# Side-chain replacements in a minibinder against a bacterial response regulator

Target, a bacterial response regulator or possibly one domain of it: MPLRWLGDDAVKPLPAVKPAGRSDFSGHRVLIVEDNDLNMEIALEFLQSLGLVCEGAENGRRAVEMFNASAPGHYEMILMDVRMPVMNGYEATREIRRLAREDARQIPIVAMTADAFSSDIKMALNAGMNEHLSKPVSIERLQEVLGQWL

Starting binder, 73 residues: QPPSLRARLREVEAEADSEAFRYYLSLLRRLLNSGSGDGPRLKRLVRRILRILARHLKKKKKKKKKKKKKKKQ

Co-folded model of the target and the binder:
Amino acid sequence: MPLRWLGDDAVKPLPAVKPAGRSDFSGHRVLIVEDNDLNMEIALEFLQSLGLVCEGAENGRRAVEMFNASAPGHYEMILMDVRMPVMNGYEATREIRRLAREDARQIPIVAMTADAFSSDIKMALNAGMNEHLSKPVSIERLQEVLGQWL
Amino acid sequence: QPPSLRARLREVEAEADSEAFRYYLSLLRRLLNSGSGDGPRLKRLVRRILRILARHLKKKKKKKKKKKKKKKQ
Repeated sequence: MPLRWLGDDAVKPLPAVKPAGRSDFSGHRVLIVEDNDLNMEIALEFLQSLGLVCEGAENGRRAVEMFNASAPGHYEMILMDVRMPVMNGYEATREIRRLAREDARQIPIVAMTADAFSSDIKMALNAGMNEHLSKPVSIERLQEVLGQWL
Repeated sequence: QPPSLRARLREVEAEADSEAFRYYLSLLRRLLNSGSGDGPRLKRLVRRILRILARHLKKKKKKKKKKKKKKKQ
């Protein structure tokens, strides 16, 4: 039994209208790492609708290259797909965290995964990621994560 | 009169052929249903995403036609 079940007669609360989250992240730059063209285009529209400046990488190796070539503080967050060819998101995160630059240890890296099982969350944390998003990404969840870390 | 966003959504839904397209289309429907306080900004976002989805479905149709011609040769 899950904790705090109210029993069979309890009326399940209907979802409330979600409160409006922060909707303006102007002046912040993020790196989105996604190998699927449709998912990338949709994510860019969500991020841009929130005022973010966005750069995209199509795989983990490209993400590491772009981050390493950037000035300190150029990116303020990385949205990292975990399942990708060439270099997956866990490998890319480990490579970023090993870089000698100070912001490599501090930059928020958000895992994007197909499922939100506890084992996937633990793998993301073990790789050095800070947060988790389920794919396909919803704008409401994206607003929550952006507000937490930016 | 140009078709409503809901009519456009319905048109794209009729052509959707994968779980990813259906997911994004259901997300857009939820946004339209819940976004009463931010109508114009939300409508622009929905419009842009519908355009992306329609473009990707058109590309898939072209690939299917090319594959069909190749198979018949």

The site is a hydrophobic patch formed by target Leu38, Ile42, Phe46, Pro136 and Ile139, bordered by Asn39 and the acidic Asp37, Glu41, Glu45 and Glu140. Binder helix 2 meets it through Phe21, Tyr23, Tyr24, Leu27 and Leu31, and helix 3 through Leu45, Arg48, Ile49, Ile52, Leu53, Arg55 and His56.

All structures and effects on binding described here are computed predictions, not measurements. Each variant is made from and compared with the reference, the best design so far, which is initially the starting binder.

## 1. Tyr24Leu + Leu31Lys

Tyr24Leu + Leu31Lys is predicted to be strongly deleterious. Binder Tyr24 lies against target Leu38, Ile42 and Pro136 and hydrogen-bonds to Asn39; leucine keeps only Pro136 and adds Phe46. Binder Tyr23 and Leu27 also lose contacts. At binder position 31, a salt bridge to target Glu140 replaces packing against Ile139, but does not rescue the pair.

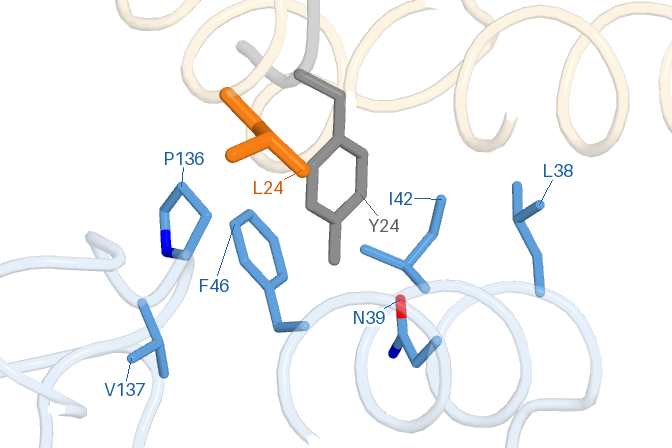
Tyr24Leu, with the old side chain in gray, the new one in orange, and target residues including Leu38, Ile42, Phe46 and Pro136 in blue. The close-ups each come from a single predicted structure, whose polar contacts are dashed; a bond that most other predictions lack is treated as absent in the text.

## 2. Leu31Glu

Leu31Glu lowers predicted affinity. Binder Leu31 rests against target Ile139, which the glutamate hardly reaches. Lost hydrophobic packing is a likely cause, and a negative charge near target Glu140 may add to the cost.

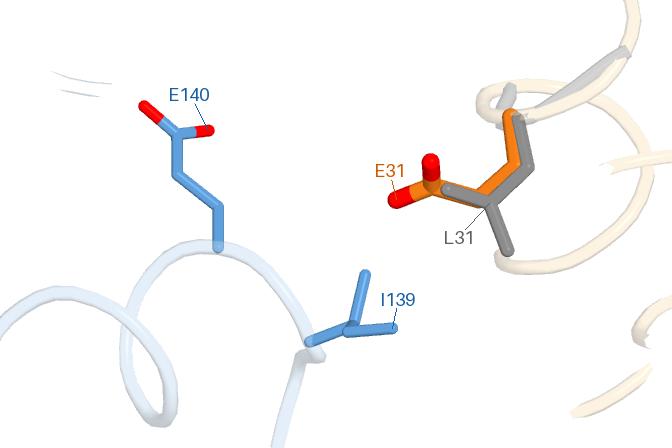
Leu31Glu beside target Ile139 and Glu140.

## 3. Tyr24Asn

Predicted affinity is lower with Tyr24Asn. Asparagine retains the hydrogen bond to target Asn39 and the contact with Ile42, but gives up Leu38 and Pro136. Nearby contacts rearrange, with binder Arg30 replacing Tyr23 as the partner of the target Pro136 backbone. The Asn39 bond apparently cannot stand in for the ring's broad packing.

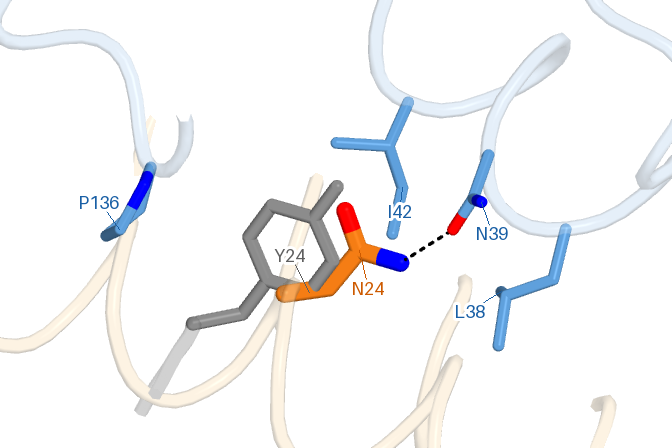
Tyr24Asn with target Leu38, Asn39, Ile42 and Pro136.

## 4. Tyr24Leu + Leu31Trp

Tyr24Leu + Leu31Trp is predicted to be deleterious. Binder Trp31 extends beyond target Ile139 to Phe46 and Glu140, hydrogen-bonding to the latter. Binder Leu24, however, loses target Leu38 and Asn39, and binder Tyr23 again loses its backbone hydrogen bond. Losses around position 24 plausibly outweigh the added contacts, though neither replacement is isolated.

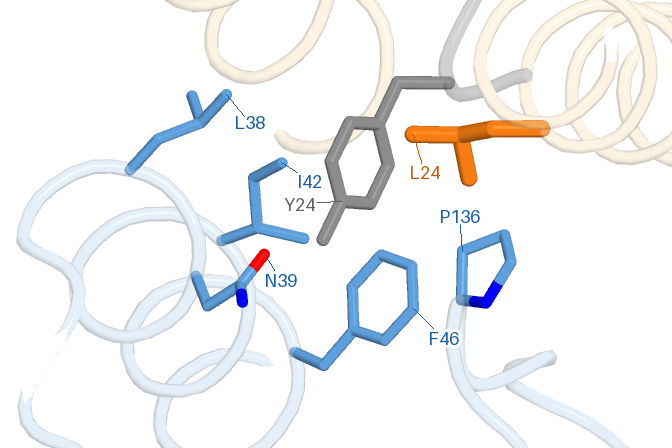
Tyr24Leu among target Leu38, Asn39, Ile42, Phe46 and Pro136.

## 5. Ile49Asp + Ile52Leu

With Ile49Asp + Ile52Leu, predicted affinity is far lower. In the reference, binder Ile49 sits on target Ile42 and Phe46, and binder Ile52 lies along target Glu41 and Glu45. The variant cannot be placed reliably, so its contacts are unknown. Burying a carboxylate against hydrophobic residues is probably costly, although Ile52Leu may contribute.

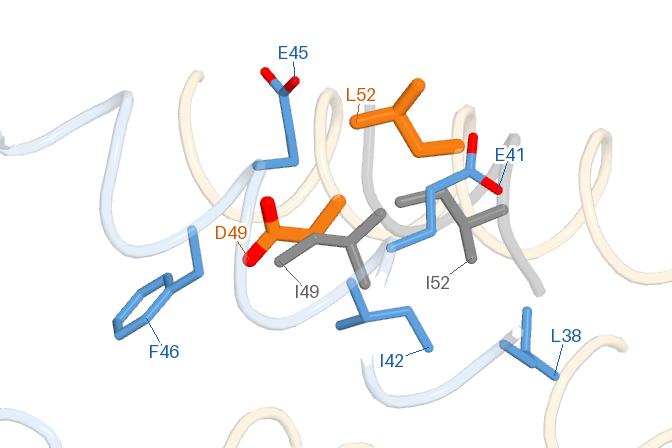
Ile49Asp + Ile52Leu with target Glu41, Ile42, Glu45 and Phe46.

## 6. Leu25Ala

Leu25Ala is predicted to be neutral and is not carried forward. Neither side chain makes a consistent contact with the target, which probably explains why shortening this helix 2 residue matters so little.

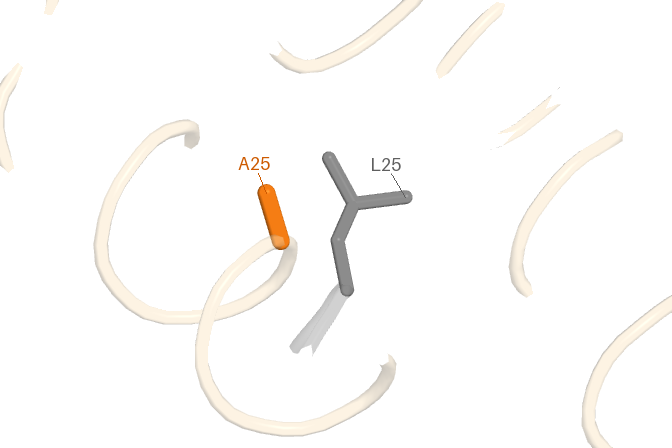
Leu25Ala, with no target residue near enough to draw.

## 7. Tyr24Leu + His56Leu

The prediction for Tyr24Leu + His56Leu is strongly deleterious. Besides the Tyr24 ring, the binder gives up a histidine that touches target Asp37 and Leu38 and hydrogen-bonds to Glu41. Leucine side chains cannot form hydrogen bonds, but no trustworthy model of this complex shows what they do instead, or which replacement costs more.

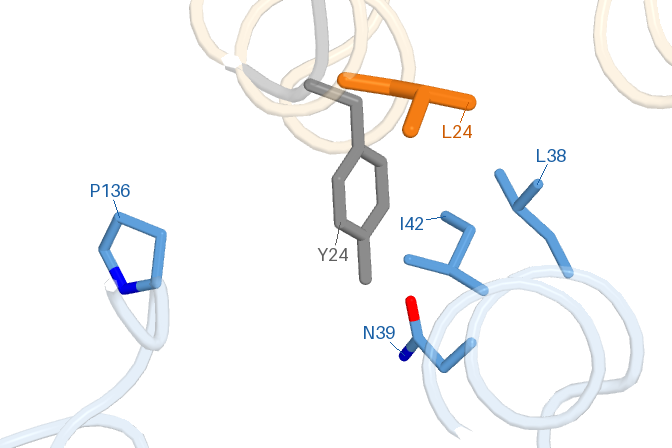
Tyr24Leu alongside target Leu38, Asn39, Ile42 and Pro136.

## 8. Leu31Tyr + Arg41Leu

Leu31Tyr + Arg41Leu leaves predicted affinity about the same, and the reference stands. Binder Tyr31 keeps the packing against target Ile139 and adds hydrogen bonds to its backbone and to Glu140. Binder position 41 only grazes the target before and after, while binder Leu45 loses target Ser49. The new hydrogen bonds may merely repay the cost of displacing water.

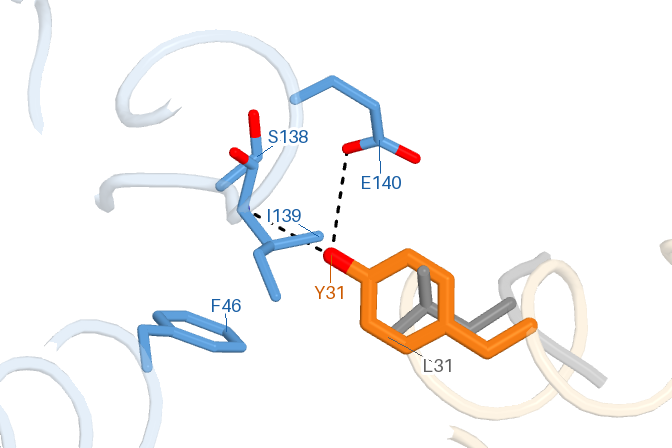
Leu31Tyr near target Phe46, Ser138, Ile139 and Glu140.

## 9. Tyr24Phe + Ile49Val

Tyr24Phe + Ile49Val is predicted to be neutral and is not adopted. Binder Phe24 still covers target Ile42 and Pro136, without the Leu38 contact or the Asn39 hydrogen bond. Binder Val49 meets target Ile42 and Phe46 as isoleucine does. Taken with variant 3, this suggests that the ring matters more than the hydroxyl, although valine could be masking a loss.

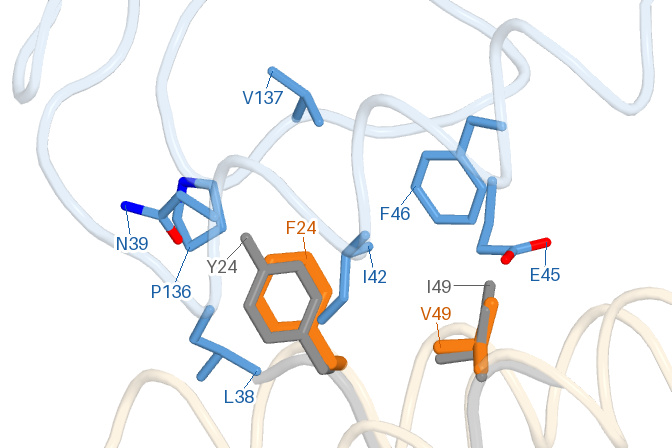
Tyr24Phe + Ile49Val with target residues including Asn39, Ile42, Phe46 and Pro136.

## 10. Tyr24Lys + Leu45Met

Tyr24Lys + Leu45Met gives much lower predicted affinity. Binder Lys24 retains only target Leu38, and binder Tyr23 and Leu27 lose some of their usual contacts. Binder Met45 keeps target Phe46 and Ser49 while exchanging Glu45 for Ile139. A flexible, charged chain seems a poor substitute for the ring, but methionine's share is unresolved.

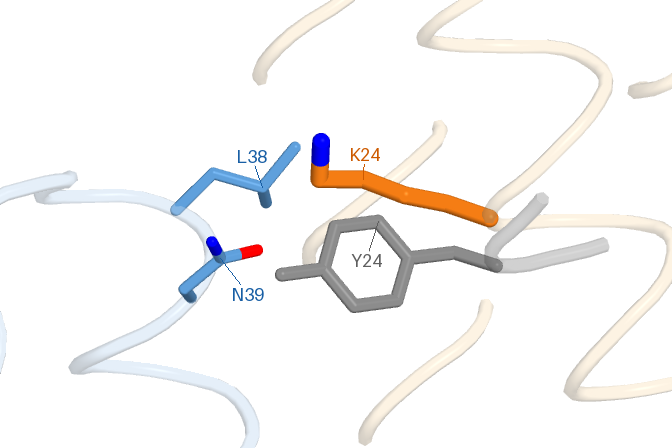
Tyr24Lys near target Leu38 and Asn39, with the old binder superimposed on the new pose.

## 11. Leu53Ile

Leu53Ile is predicted to be beneficial, and this variant becomes the reference. Binder Leu53 touches target Leu38 and Ile42, whereas isoleucine touches only Ile42. The contacts do not explain the gain; the β-branched shape may simply fit better.

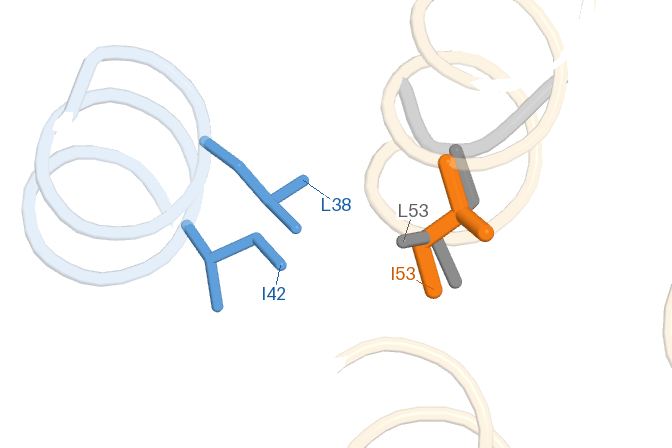
Leu53Ile facing target Leu38 and Ile42.

## 12. Tyr23Ile

Predicted affinity is essentially unchanged by Tyr23Ile, so tyrosine stays. Isoleucine still leans on target Pro136 but cannot hydrogen-bond to its backbone. That bond appears dispensable, so its loss alone is unlikely to explain the earlier results at binder position 24.

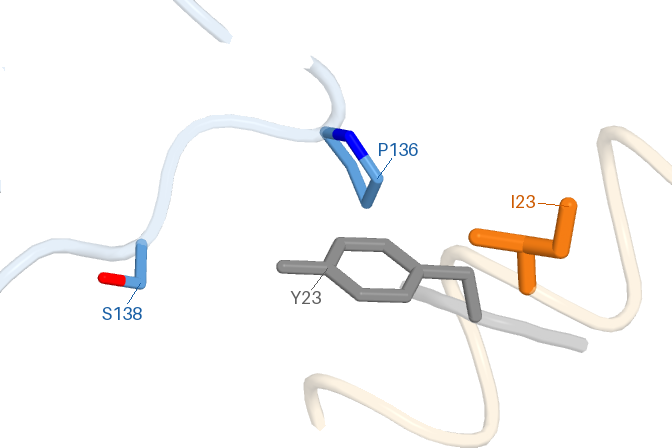
Tyr23Ile next to target Pro136 and Ser138.

## 13. Leu31Glu + His56Tyr

Leu31Glu + His56Tyr is predicted to be deleterious. Here binder Glu31 contacts target Ile139 and hydrogen-bonds to its backbone, while binder Tyr56 keeps histidine's contacts and adds packing against target Glu41. Binder Ile53, however, loses target Ile42. Given variant 2, the acidic side chain at position 31 is the likelier cause.

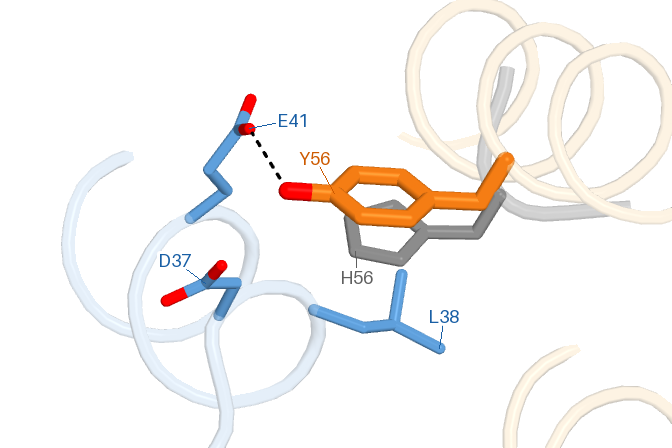
His56Tyr with target Asp37, Leu38 and Glu41.

## 14. Ala20Val + Ile49Val

Predicted affinity is higher with Ala20Val + Ile49Val, and both join Leu53Ile in the reference. Binder Val20 brushes target Leu38 and Asn39, where alanine has no lasting contact. Binder Val49 keeps isoleucine's contacts with target Ile42, Glu45 and Phe46. These small differences do not clearly explain the gain, and neither replacement can be credited alone.

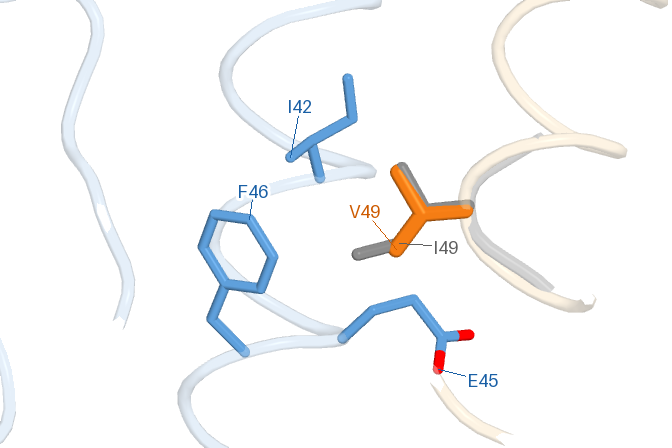
Ile49Val against target Ile42, Glu45 and Phe46.

## 15. Tyr24Asn

In the updated reference, Tyr24Asn is predicted to be strongly deleterious. Asparagine holds on to target Leu38, Ile42 and the Asn39 hydrogen bond, but again loses Pro136. Binder Tyr23 loses its backbone hydrogen bond, and binder Leu27 shifts from target Ser138 to Pro136 and Val137. The ring may both span the patch and seat its helix 2 neighbors.

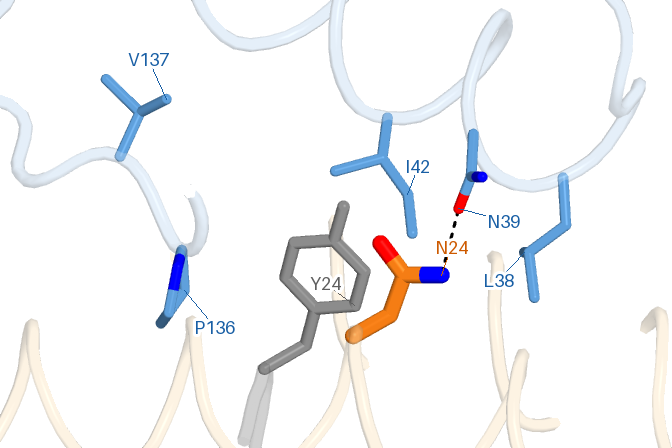
Tyr24Asn amid target Leu38, Asn39, Ile42, Pro136 and Val137.

## 16. Arg22Lys + His56Tyr

Arg22Lys + His56Tyr is predicted to be neutral, and neither is kept. Binder position 22 has no persistent target contact with either side chain. Binder Tyr56 preserves packing against target Asp37 and Leu38 and the hydrogen bond to Glu41, which it now also lies against. This tolerance supports Leu31Glu as the liability in variant 13.

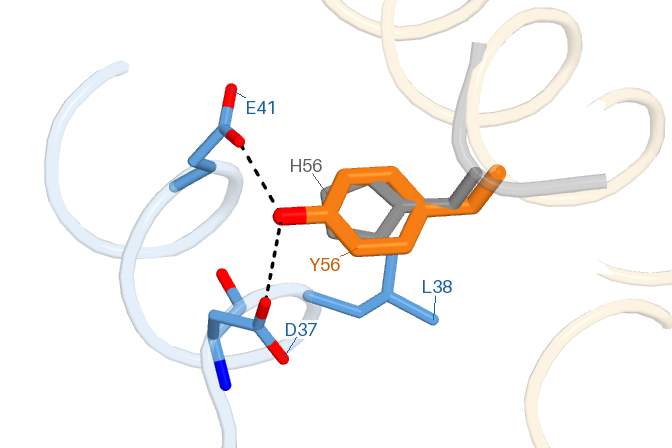
His56Tyr beside target Asp37, Leu38 and Glu41.

## The final design and what the target favors

The best design is variant 14, carrying Ala20Val + Ile49Val + Leu53Ile. Its predicted affinity is far higher than the starting binder's, and its interface is modelled with confidence.

Final binder: QPPSLRARLREVEAEADSEVFRYYLSLLRRLLNSGSGDGPRLKRLVRRVLRIIARHLKKKKKKKKKKKKKKKQ

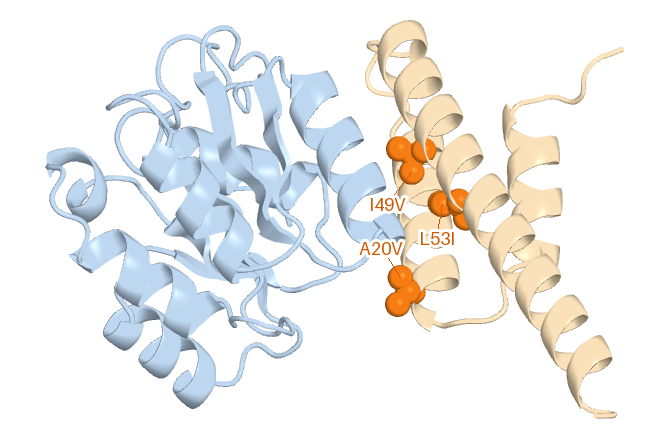
The final complex, with the target in pale blue, the binder in pale orange, and Ala20Val, Ile49Val and Leu53Ile as orange spheres.

On binder helix 2, the predictions favor an aromatic ring at position 24, bridging target Ile42 and Pro136. Every variant with leucine, asparagine or lysine there fares worse, although only asparagine is tested alone. Binder position 31 suits an uncharged side chain, leucine or apparently tyrosine, against target Ile139, and binder position 23 accepts tyrosine or isoleucine against target Pro136.

On binder helix 3, they favor β-branched hydrophobic residues over target Ile42: isoleucine at 53, and valine at 49 when paired with valine at 20 on helix 2. Binder position 56 accommodates histidine or tyrosine, rings able to hydrogen-bond to target Glu41. Binder Phe21, Leu27, Leu45, Arg48 and Ile52 supply further packing, and Arg55 a salt bridge to target Glu41, but their individual importance is untested.

The predictions argue against removing the ring at binder position 24 and against acidic residues at 31 and probably 49. They favor preserving the hydrophobic fit over trading it for hydrogen bonds or salt bridges at the rim.